# Side-chain swaps in a nanobody against a Bacillaceae lipoprotein

The target is a membrane lipoprotein lipid attachment site-containing protein from Bacillaceae, or possibly one domain of it. The binding site spans loops, strands and a short stretch of helix, mixing charged and hydrophobic side chains.

Target sequence: MKRFLVGAILLLILSGCQSYETMSLLDESVETVNVSESQGRGDMNQEILHSFNKEKELKFWERAITNARLQSGGEALDNPDYDVMVEYKAEDAARLPTHAIHLWLGKEGEKSYFMYIEGDGVYETSAKVTKEMREYLLSGE

Starting nanobody: QVQLVESGGGLVQAGGSLRLSCAASGFKVSLYNMYWYRQAPGKEREWVAAIRVFGDKTEYADSVKGRFTISRDNAKNTVYLQMNSLKPEDTAVYYCYVHRWSEYWGQGTQVTVSA

Predicted structure:
């Protein structure tokens, strides 16, 4: 009885554990998403390339980031392509954080990857999200 | 381990100046908005100044505008508060603050401004 229940619990836990961890943002309204060309891991390029502040744009970036799934294998990544900074709305900007994220932007048909600049763990997106990010970052080129 | 260590407080006469420093470790100040707060005896902690990640965007409480200047040296991983034209009402413990995933406060540094 107990050994069967432990086996069933372990199977249920393993089945539930196949729900992958996703990247997190605060449960706060986003004011701006700034994107810069990356100059390597570990810091953020402060020269802004794109600044997004329209509702549709912000909802896209929030969804792209928070739906990215923690990669289970060690993918060898070169230098990031972009740095992404999420800034939240704040009264007088006095207390809310920022989130600084590296982006490896895939080619059309490929996945893309996020990593918190001061974190570990690589989060992957779908090829559909790659196409959408390319439209935001590369259209008008 | 995130740590914020303030220094530079002390006793100064009204009209004088002090420069506070906040040395950060465990994270890069270049990646976060950084803040100064203060708490006077018997009062709630209040916001004083902010410096944003991008550019020279700085913001100040009305009570200190034109007298206080926040700045950041990313190479030294340090945030500063230059306090000029000090008044007795500026007497408080001054705290450095950052919000990453959690809120982090320094231990504080006492500033006392005598009449």
């Amino acid at each position: 009885m107990k050994r069967f229940l432990v086996g069933a619990i372990l199977l249920l836990i393993l089945s539930g554990c196949q729900s992958y961890e996703t990247m997190s943002l605060l449960d706060e309204s986003v004011e701006t998403v700034n994107v810069s060309e990356s100059q390597g891991r570990g810091d953020m390029n402060q020269e802004i390339l794109h600044s997004f502040n329209k509702e549709k744009e912000l909802k896209f970036w929030e969804r792209a980031i928070t739906n990215a799934r923690l990669q289970s294998g060690g993918e060898a990544l070169d230098n990031p392509d972009y740095d992404v900074m999420v800034e939240y709305k704040a009264e007088d900007a006095a207390r809310l954080p920022t989130h600084a994220i590296h982006l490896w932007l895939g080619k059309e048909g490929e996945k893309s990857y996020f990593m918190y600049i001061e974190g570990d763990g690589v989060y992957e997106t779908s090829a559909k999200v790659t196409k959408e990010m390319r439209e935001y970052l590369l259209s008008g080129e | 381990q995130v740590q914020l260590v303030e220094s530079g407080g002390g006793l100064v006469q009204a009209g004088g100046s002090l420069r506070l420093s906040c040395a950060a470790s465990g994270f890069k100040v270049s990646l976060y908005n950084m803040y100064w707060y203060r708490q006077a005896p018997g009062k709630e902690r209040e916001w004083v100044a902010a410096i944003r990640v991008f550019g020279d965007k700085t913001e100040y409480a009305d009570s200190v505008k034109g007298r206080f200047t926040i700045s950041r040296d990313n190479a030294k991983n340090t945030v500063y508060l230059q306090m000029n034209s000090l008044k007795p009402e500026d007497t408080a413990v001054y705290y450095c603050y950052v919000h990453r995933w959690s809120e982090y406060w320094g231990q504080g540094t006492q500033v006392t401004v005598s009449a």

Numbering runs sequentially along each chain, without an antibody scheme. Every structure and outcome here is computed, and none is measured. Each candidate is built from and compared with the current lead, initially the starting nanobody. Swaps always refer to the binder.

## L31K and E103L

Together, L31K and E103L are predicted to destabilize the complex severely. In CDR1, Leu31 rests against target Asp43, Met44, Ile117 and Glu118, while Glu103 in CDR3 forms a salt bridge with target Arg95. The candidate has no reliable pose, so its contacts are unknown. Putting charge in a partly hydrophobic niche and removing an ion pair could both be costly.

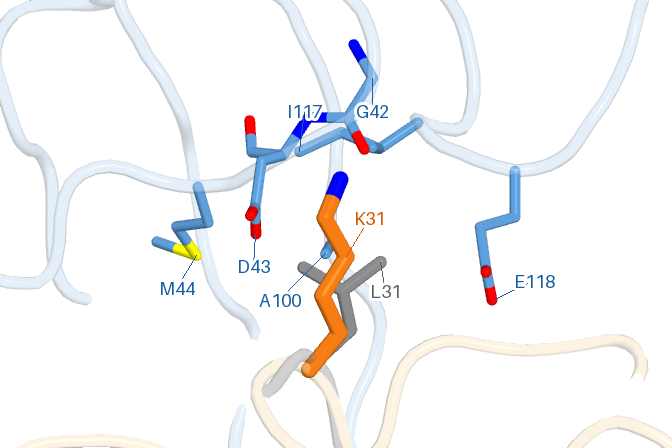
L31K laid onto the earlier pose, with the old side chain gray, the new one orange, and target residues including Asp43, Met44 and Ile117 blue. The close-ups each come from a single predicted structure, whose polar contacts are dashed; the text follows the consensus of the predictions, so the two can differ.

## K28Q and R100M

With K28Q and R100M, computed binding is essentially unchanged. Gln28 in CDR1 keeps lysine's hydrogen bonds to target Gly42 and Glu118. Met100 in CDR3 gives up arginine's salt bridge to Glu118, and binder Ser30 loses its hydrogen bonds. That salt bridge appears dispensable here, unless glutamine compensates.

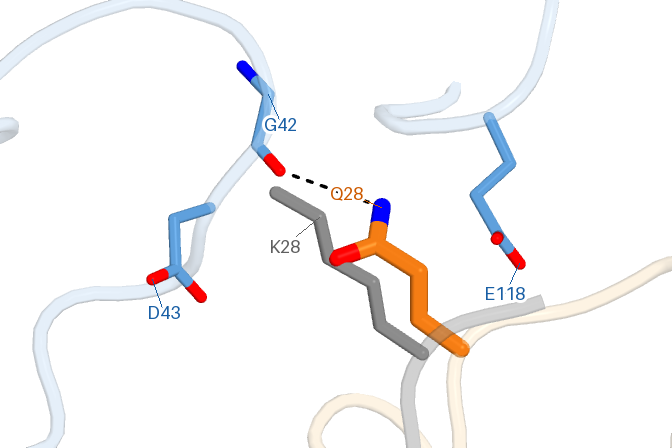
K28Q beside target Gly42, Asp43 and Glu118.

## K28T and Y32F

The candidate carrying K28T and Y32F is inferior by the score. The shorter Thr28 bonds to target Glu118 but no longer to the Gly42 backbone. Phe32, also in CDR1, lacks the hydroxyl that bonds tyrosine to Glu118. Either loss may matter.

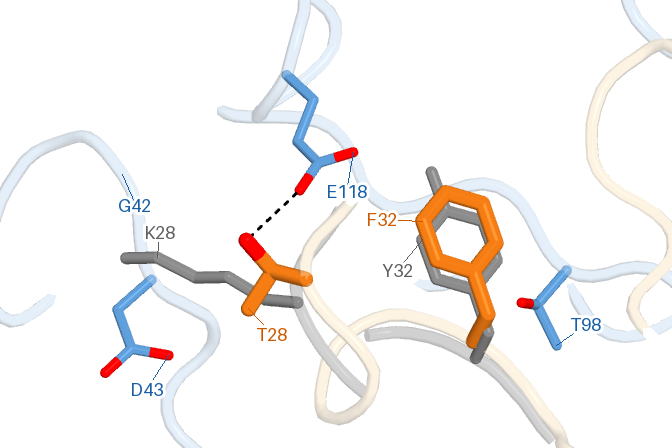
K28T and Y32F near target Gly42, Asp43, Thr98 and Glu118.

## H99Y and W101R

Computed binding goes down with the CDR3 swaps H99Y and W101R. Tyr99 still lies against target Arg95 and Pro97 but loses histidine's hydrogen bond to the Arg95 backbone. Trp101 leans on target His99 and Tyr116, whereas arginine finds no lasting partner. The lost aromatic contact is a plausible cost in this pose.

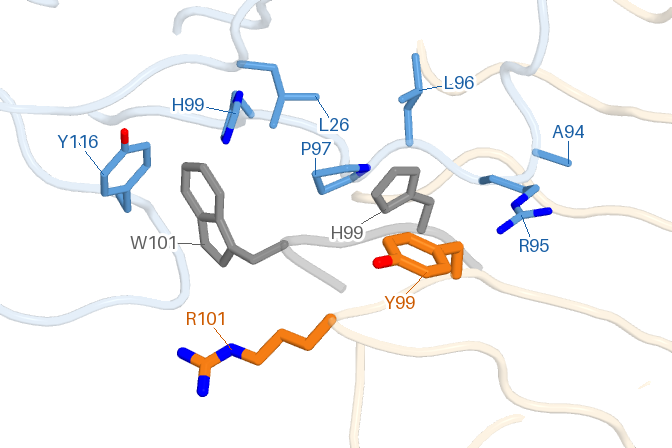
H99Y and W101R with target Arg95, Pro97, His99 and Tyr116.

## V53I and W101E

Combining V53I with W101E is predicted to destabilize the complex. Ile53 in CDR2 retains valine's contact with target Met85 but not its backbone hydrogen bond to Gln46. Glu101 abandons tryptophan's contacts, so both positions give something up.

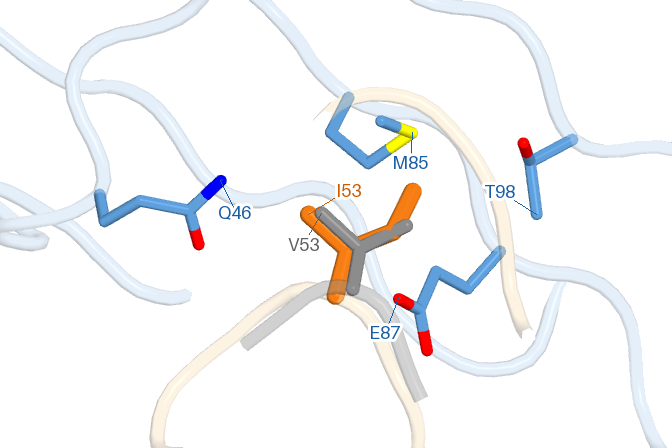
V53I among target Gln46, Met85, Glu87 and Thr98.

## L31N and W101Y

L31N with W101Y proves inferior by the score. Asn31 makes hydrogen bonds to target Gly42, Met44 and Glu118, but loses leucine's packing against Met44 and its backbone bond to Thr98. Tyr101 only grazes target His99. New hydrogen bonds may not repay lost packing, since polar groups must shed water to form them.

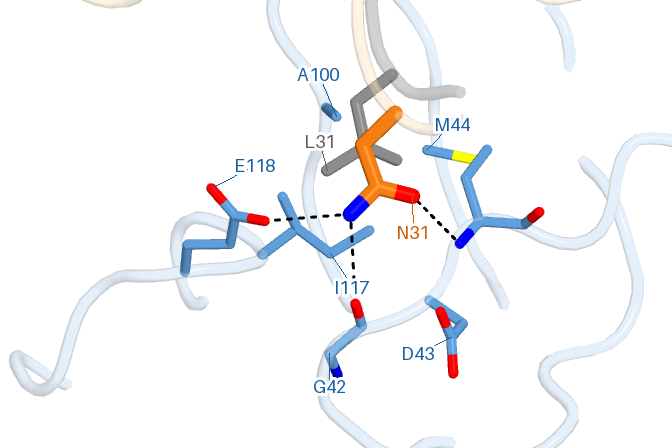
L31N with target Gly42, Asp43, Met44, Ile117 and Glu118.

## V29F and H99Y

V29F and H99Y leave computed binding about level. Neither residue at CDR1 position 29 holds a contact with the target. Tyr99 keeps target Pro97 but lets go of Arg95. Tyrosine thus seems tolerable, which hints that W101R accounts for the earlier decline alongside H99Y.

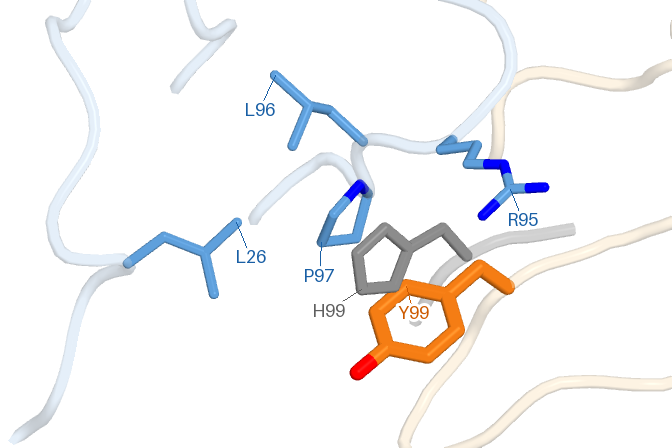
H99Y near target Arg95, Leu96 and Pro97.

## F27W and F54W

Introducing F27W and F54W makes no clear difference to the score. CDR1 position 27 just brushes target Glu118 with either ring. In CDR2, Trp54 occupies phenylalanine's patch of target Asn34, Met44, Gln46, Ile48 and Met85, adding a hydrogen bond to Glu87. The patch appears to accept a larger ring without rewarding it.

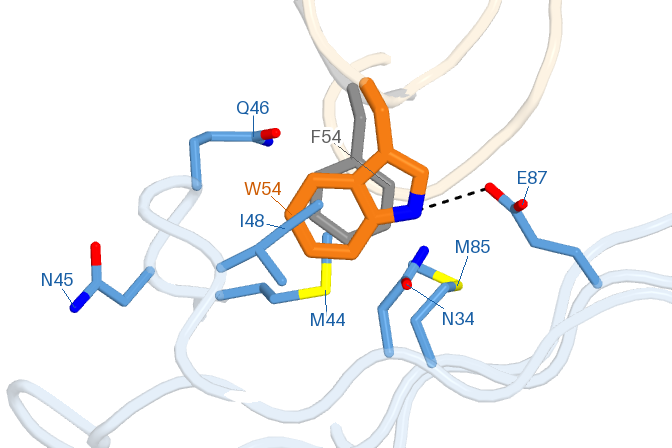
F54W against target Asn34, Met44, Gln46, Ile48, Met85 and Glu87.

## S30Y and R52K

Computed binding goes down with S30Y and R52K. Tyr30 in CDR1 keeps serine's hydrogen bond to target Asp43 but loses the backbone bond to Gln46. In CDR2, Lys52 fails to reproduce arginine's salt bridge with target Glu87. Charge alone may not replace arginine's reach and broad hydrogen-bonding head.

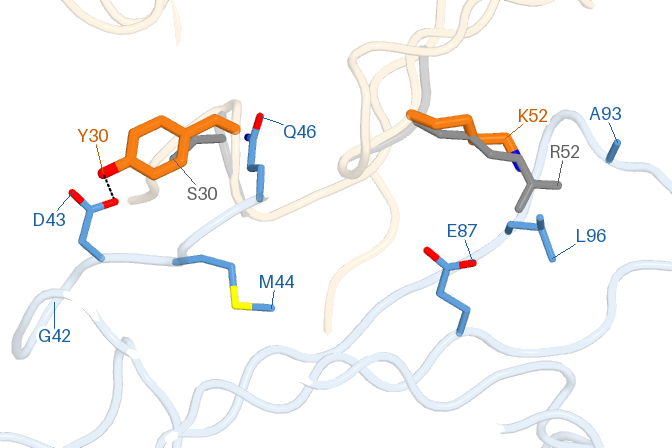
S30Y and R52K with target Asp43, Gln46, Glu87 and Leu96.

## V53P and H99L

V53P and H99L are predicted to stabilize the complex. Pro53 loses the backbone bond to target Gln46 but touches Thr98 as well as Met85. Leu99 trades histidine's contacts with target Arg95 for nonpolar contact with Leu96, keeping Pro97. Binder Asn33 gains a hydrogen bond to the Leu96 backbone, and binder Arg52 a salt bridge to Glu31. Better packing and a stiffer CDR2 may both contribute. This candidate becomes the current lead.

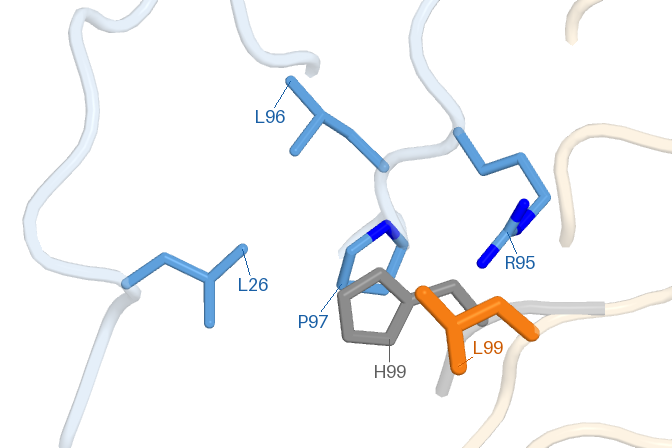
H99L beside target Arg95, Leu96 and Pro97.

## S30H and Y97Q

The pair S30H and Y97Q is inferior by the score. His30 preserves the hydrogen bond to target Asp43 and also touches Gln46. Gln97 in CDR3 loses tyrosine's contact with target Arg95. That is the visible loss, although extra bulk at position 30 could also hurt.

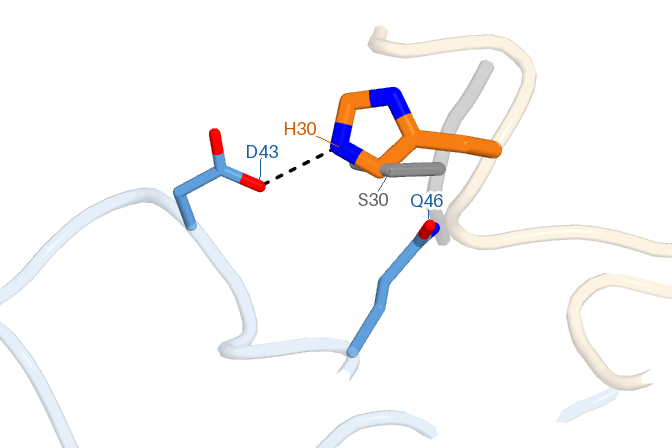
S30H next to target Asp43 and Gln46.

## K28R and Y32H

With K28R and Y32H, computed binding goes up sharply. In the current lead, Lys28 merely rests against target Asp43; arginine adds a salt bridge. His32 keeps tyrosine's hydrogen bond to target Glu118 with less packing, and binder Pro53 now also meets Glu87. The new ion pair is a likely contributor, though the two swaps are not separated. Both are carried forward in the current lead.

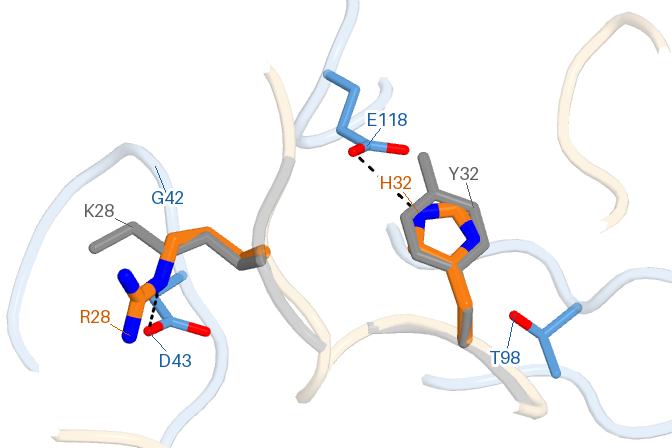
K28R and Y32H with target Gly42, Asp43, Thr98 and Glu118.

## Y35S and Y97I

Y35S plus Y97I is predicted to destabilize the complex. Tyr35 in CDR1 only skims target residues Ala93 to Leu96, and serine skims fewer. Position 97 now has no stable contact before or after the swap. These direct contacts explain little, but binder Pro53 loses target Glu87 and binder Leu99 loses Leu96, suggesting a shifted fit.

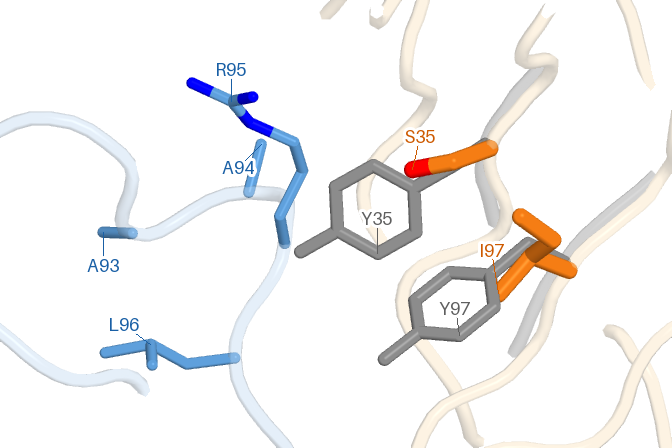
Y35S and Y97I near target Ala93, Ala94, Arg95 and Leu96.

## R28K and P53V

Computed binding goes down steeply with the reversions R28K and P53V. Lys28 bonds to target Gly42 and Glu118 instead of pairing with Asp43. Val53 keeps target Met85 but loses Glu87 and Thr98, and binder Arg52 loses both salt bridges. Although binder Trp101 regains target contacts, the electrostatic losses probably outweigh them.

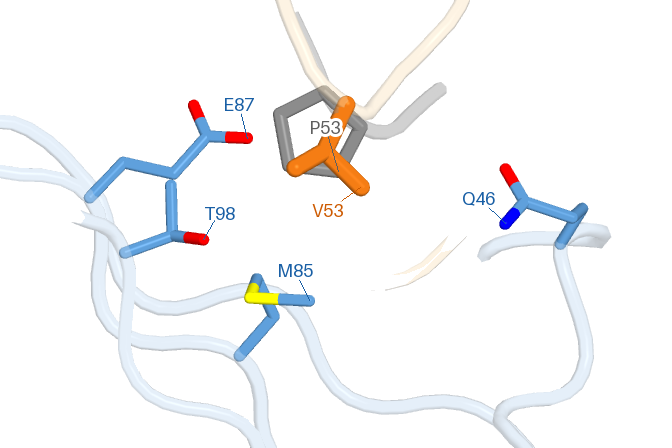
P53V with target Gln46, Met85, Glu87 and Thr98.

## Y35R and F54V

Y35R and F54V together are about even with the current lead by the score. Arg35 replaces tyrosine's faint contacts with a hydrogen bond to the target Ala94 backbone, but brings positive charge close to Arg95. Val54 retains phenylalanine's partners except Gln46. Gains and losses may cancel, or both positions may be permissive.

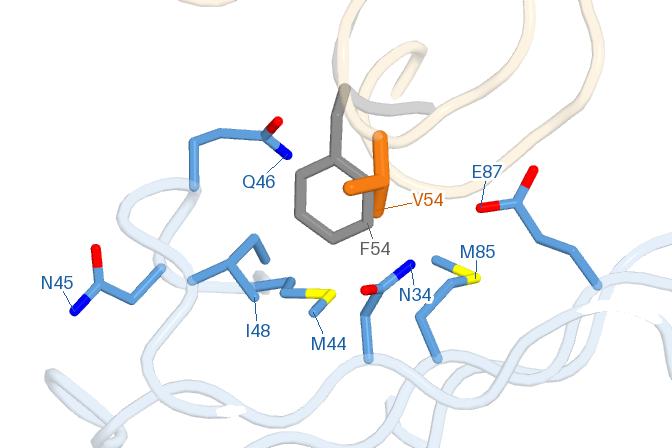
F54V against target Asn34, Met44, Ile48 and Met85.

## V29I and W101R

The candidate with V29I and W101R is superior by the score and becomes the current lead. Position 29 stays out of contact. Trp101 has no persistent target partner by this stage, and Arg101 only brushes target Glu118, so contacts do not explain the gain. Unlike in the starting pose, replacing tryptophan sacrifices no packing, and a positive charge may suit the acidic neighborhood.

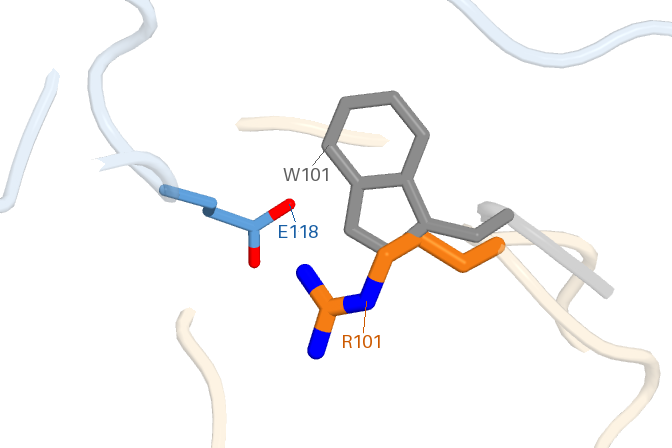
W101R near target Glu118.

## R28T and H32Y

R28T and H32Y are predicted to destabilize the complex greatly. Thr28 makes only glancing contacts and loses the salt bridge to target Asp43. Tyr32 keeps the hydrogen bond to target Glu118 and adds packing. As both steep declines from Arg28-bearing leads remove that arginine, its ion pair is the likelier cause.

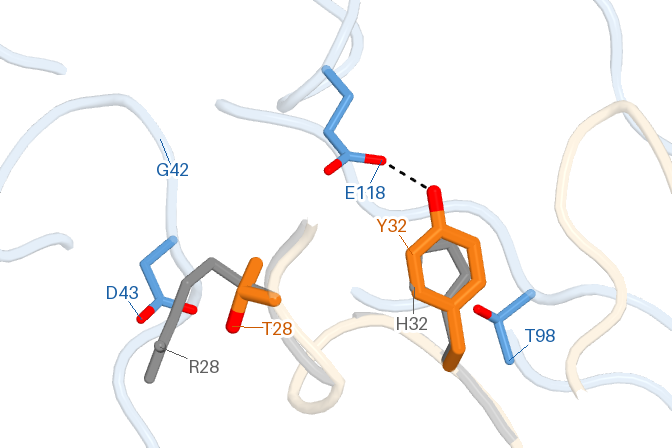
R28T and H32Y beside target Gly42, Asp43, Thr98 and Glu118.

## P53V and S102G

With P53V and S102G, computed binding goes down. Val53 touches the same target residues as proline, and CDR3 position 102 touches none consistently. However, binder Arg52 loses its links to target Glu87 and Tyr88, and binder Asn74 its bond to Gln46. Proline may help position the neighboring arginine, though glycine's flexibility could also contribute.

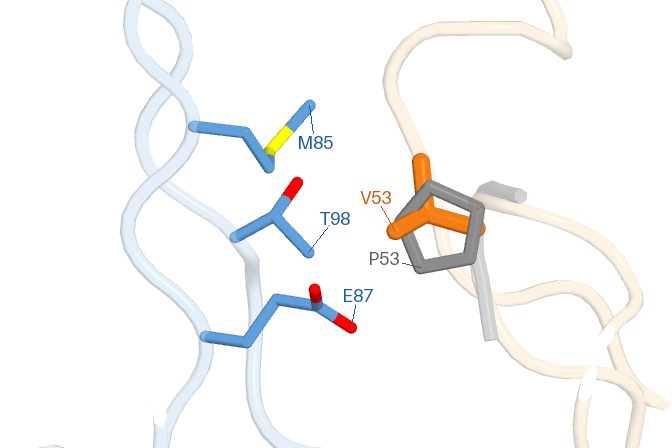
P53V among target Met85, Glu87 and Thr98.

## What the target wants from a binder

The best design carries K28R, V29I, Y32H, V53P, H99L and W101R. It is far superior to the start by the score, and its interface is predicted with confidence.

Final nanobody: QVQLVESGGGLVQAGGSLRLSCAASGFRISLHNMYWYRQAPGKEREWVAAIRPFGDKTEYADSVKGRFTISRDNAKNTVYLQMNSLKPEDTAVYYCYVLRRSEYWGQGTQVTVSA

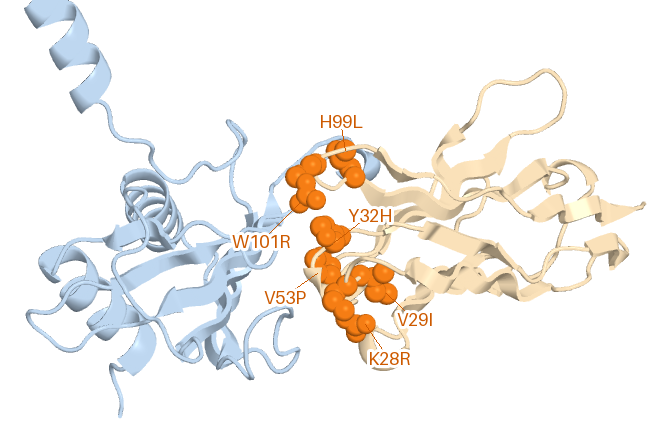
The final complex, with the target pale blue, the binder pale orange, and side chains that differ from the start as orange spheres.

The predictions favor arginines facing the target's acidic groups: binder Arg28 against Asp43, and Arg52 against Glu31 and Glu87. Binder Lys57 also pairs with Glu31, and Arg100 with Glu118, though the latter bridge seems less important. Target Arg95 is met by binder Glu103 and framework Tyr37. Small Ser30 and polar His32 supply hydrogen bonds to target Asp43 and Glu118.

Between these polar contacts, the favored side chains are nonpolar: Leu31 against target Met44 and Ile117, Pro53 against Met85 and Thr98, and Leu99 against Leu96 and Pro97. Position 54 covers target Met44, Ile48 and Met85, and accepts hydrophobic residues of several sizes.

The predictions argue against polar or charged residues at binder position 31, lysine at 52, and giving up Arg28, Pro53 or Tyr97. Because every swap comes paired with another, these preferences remain inferences, and position 101 shows that they can depend on the rest of the interface.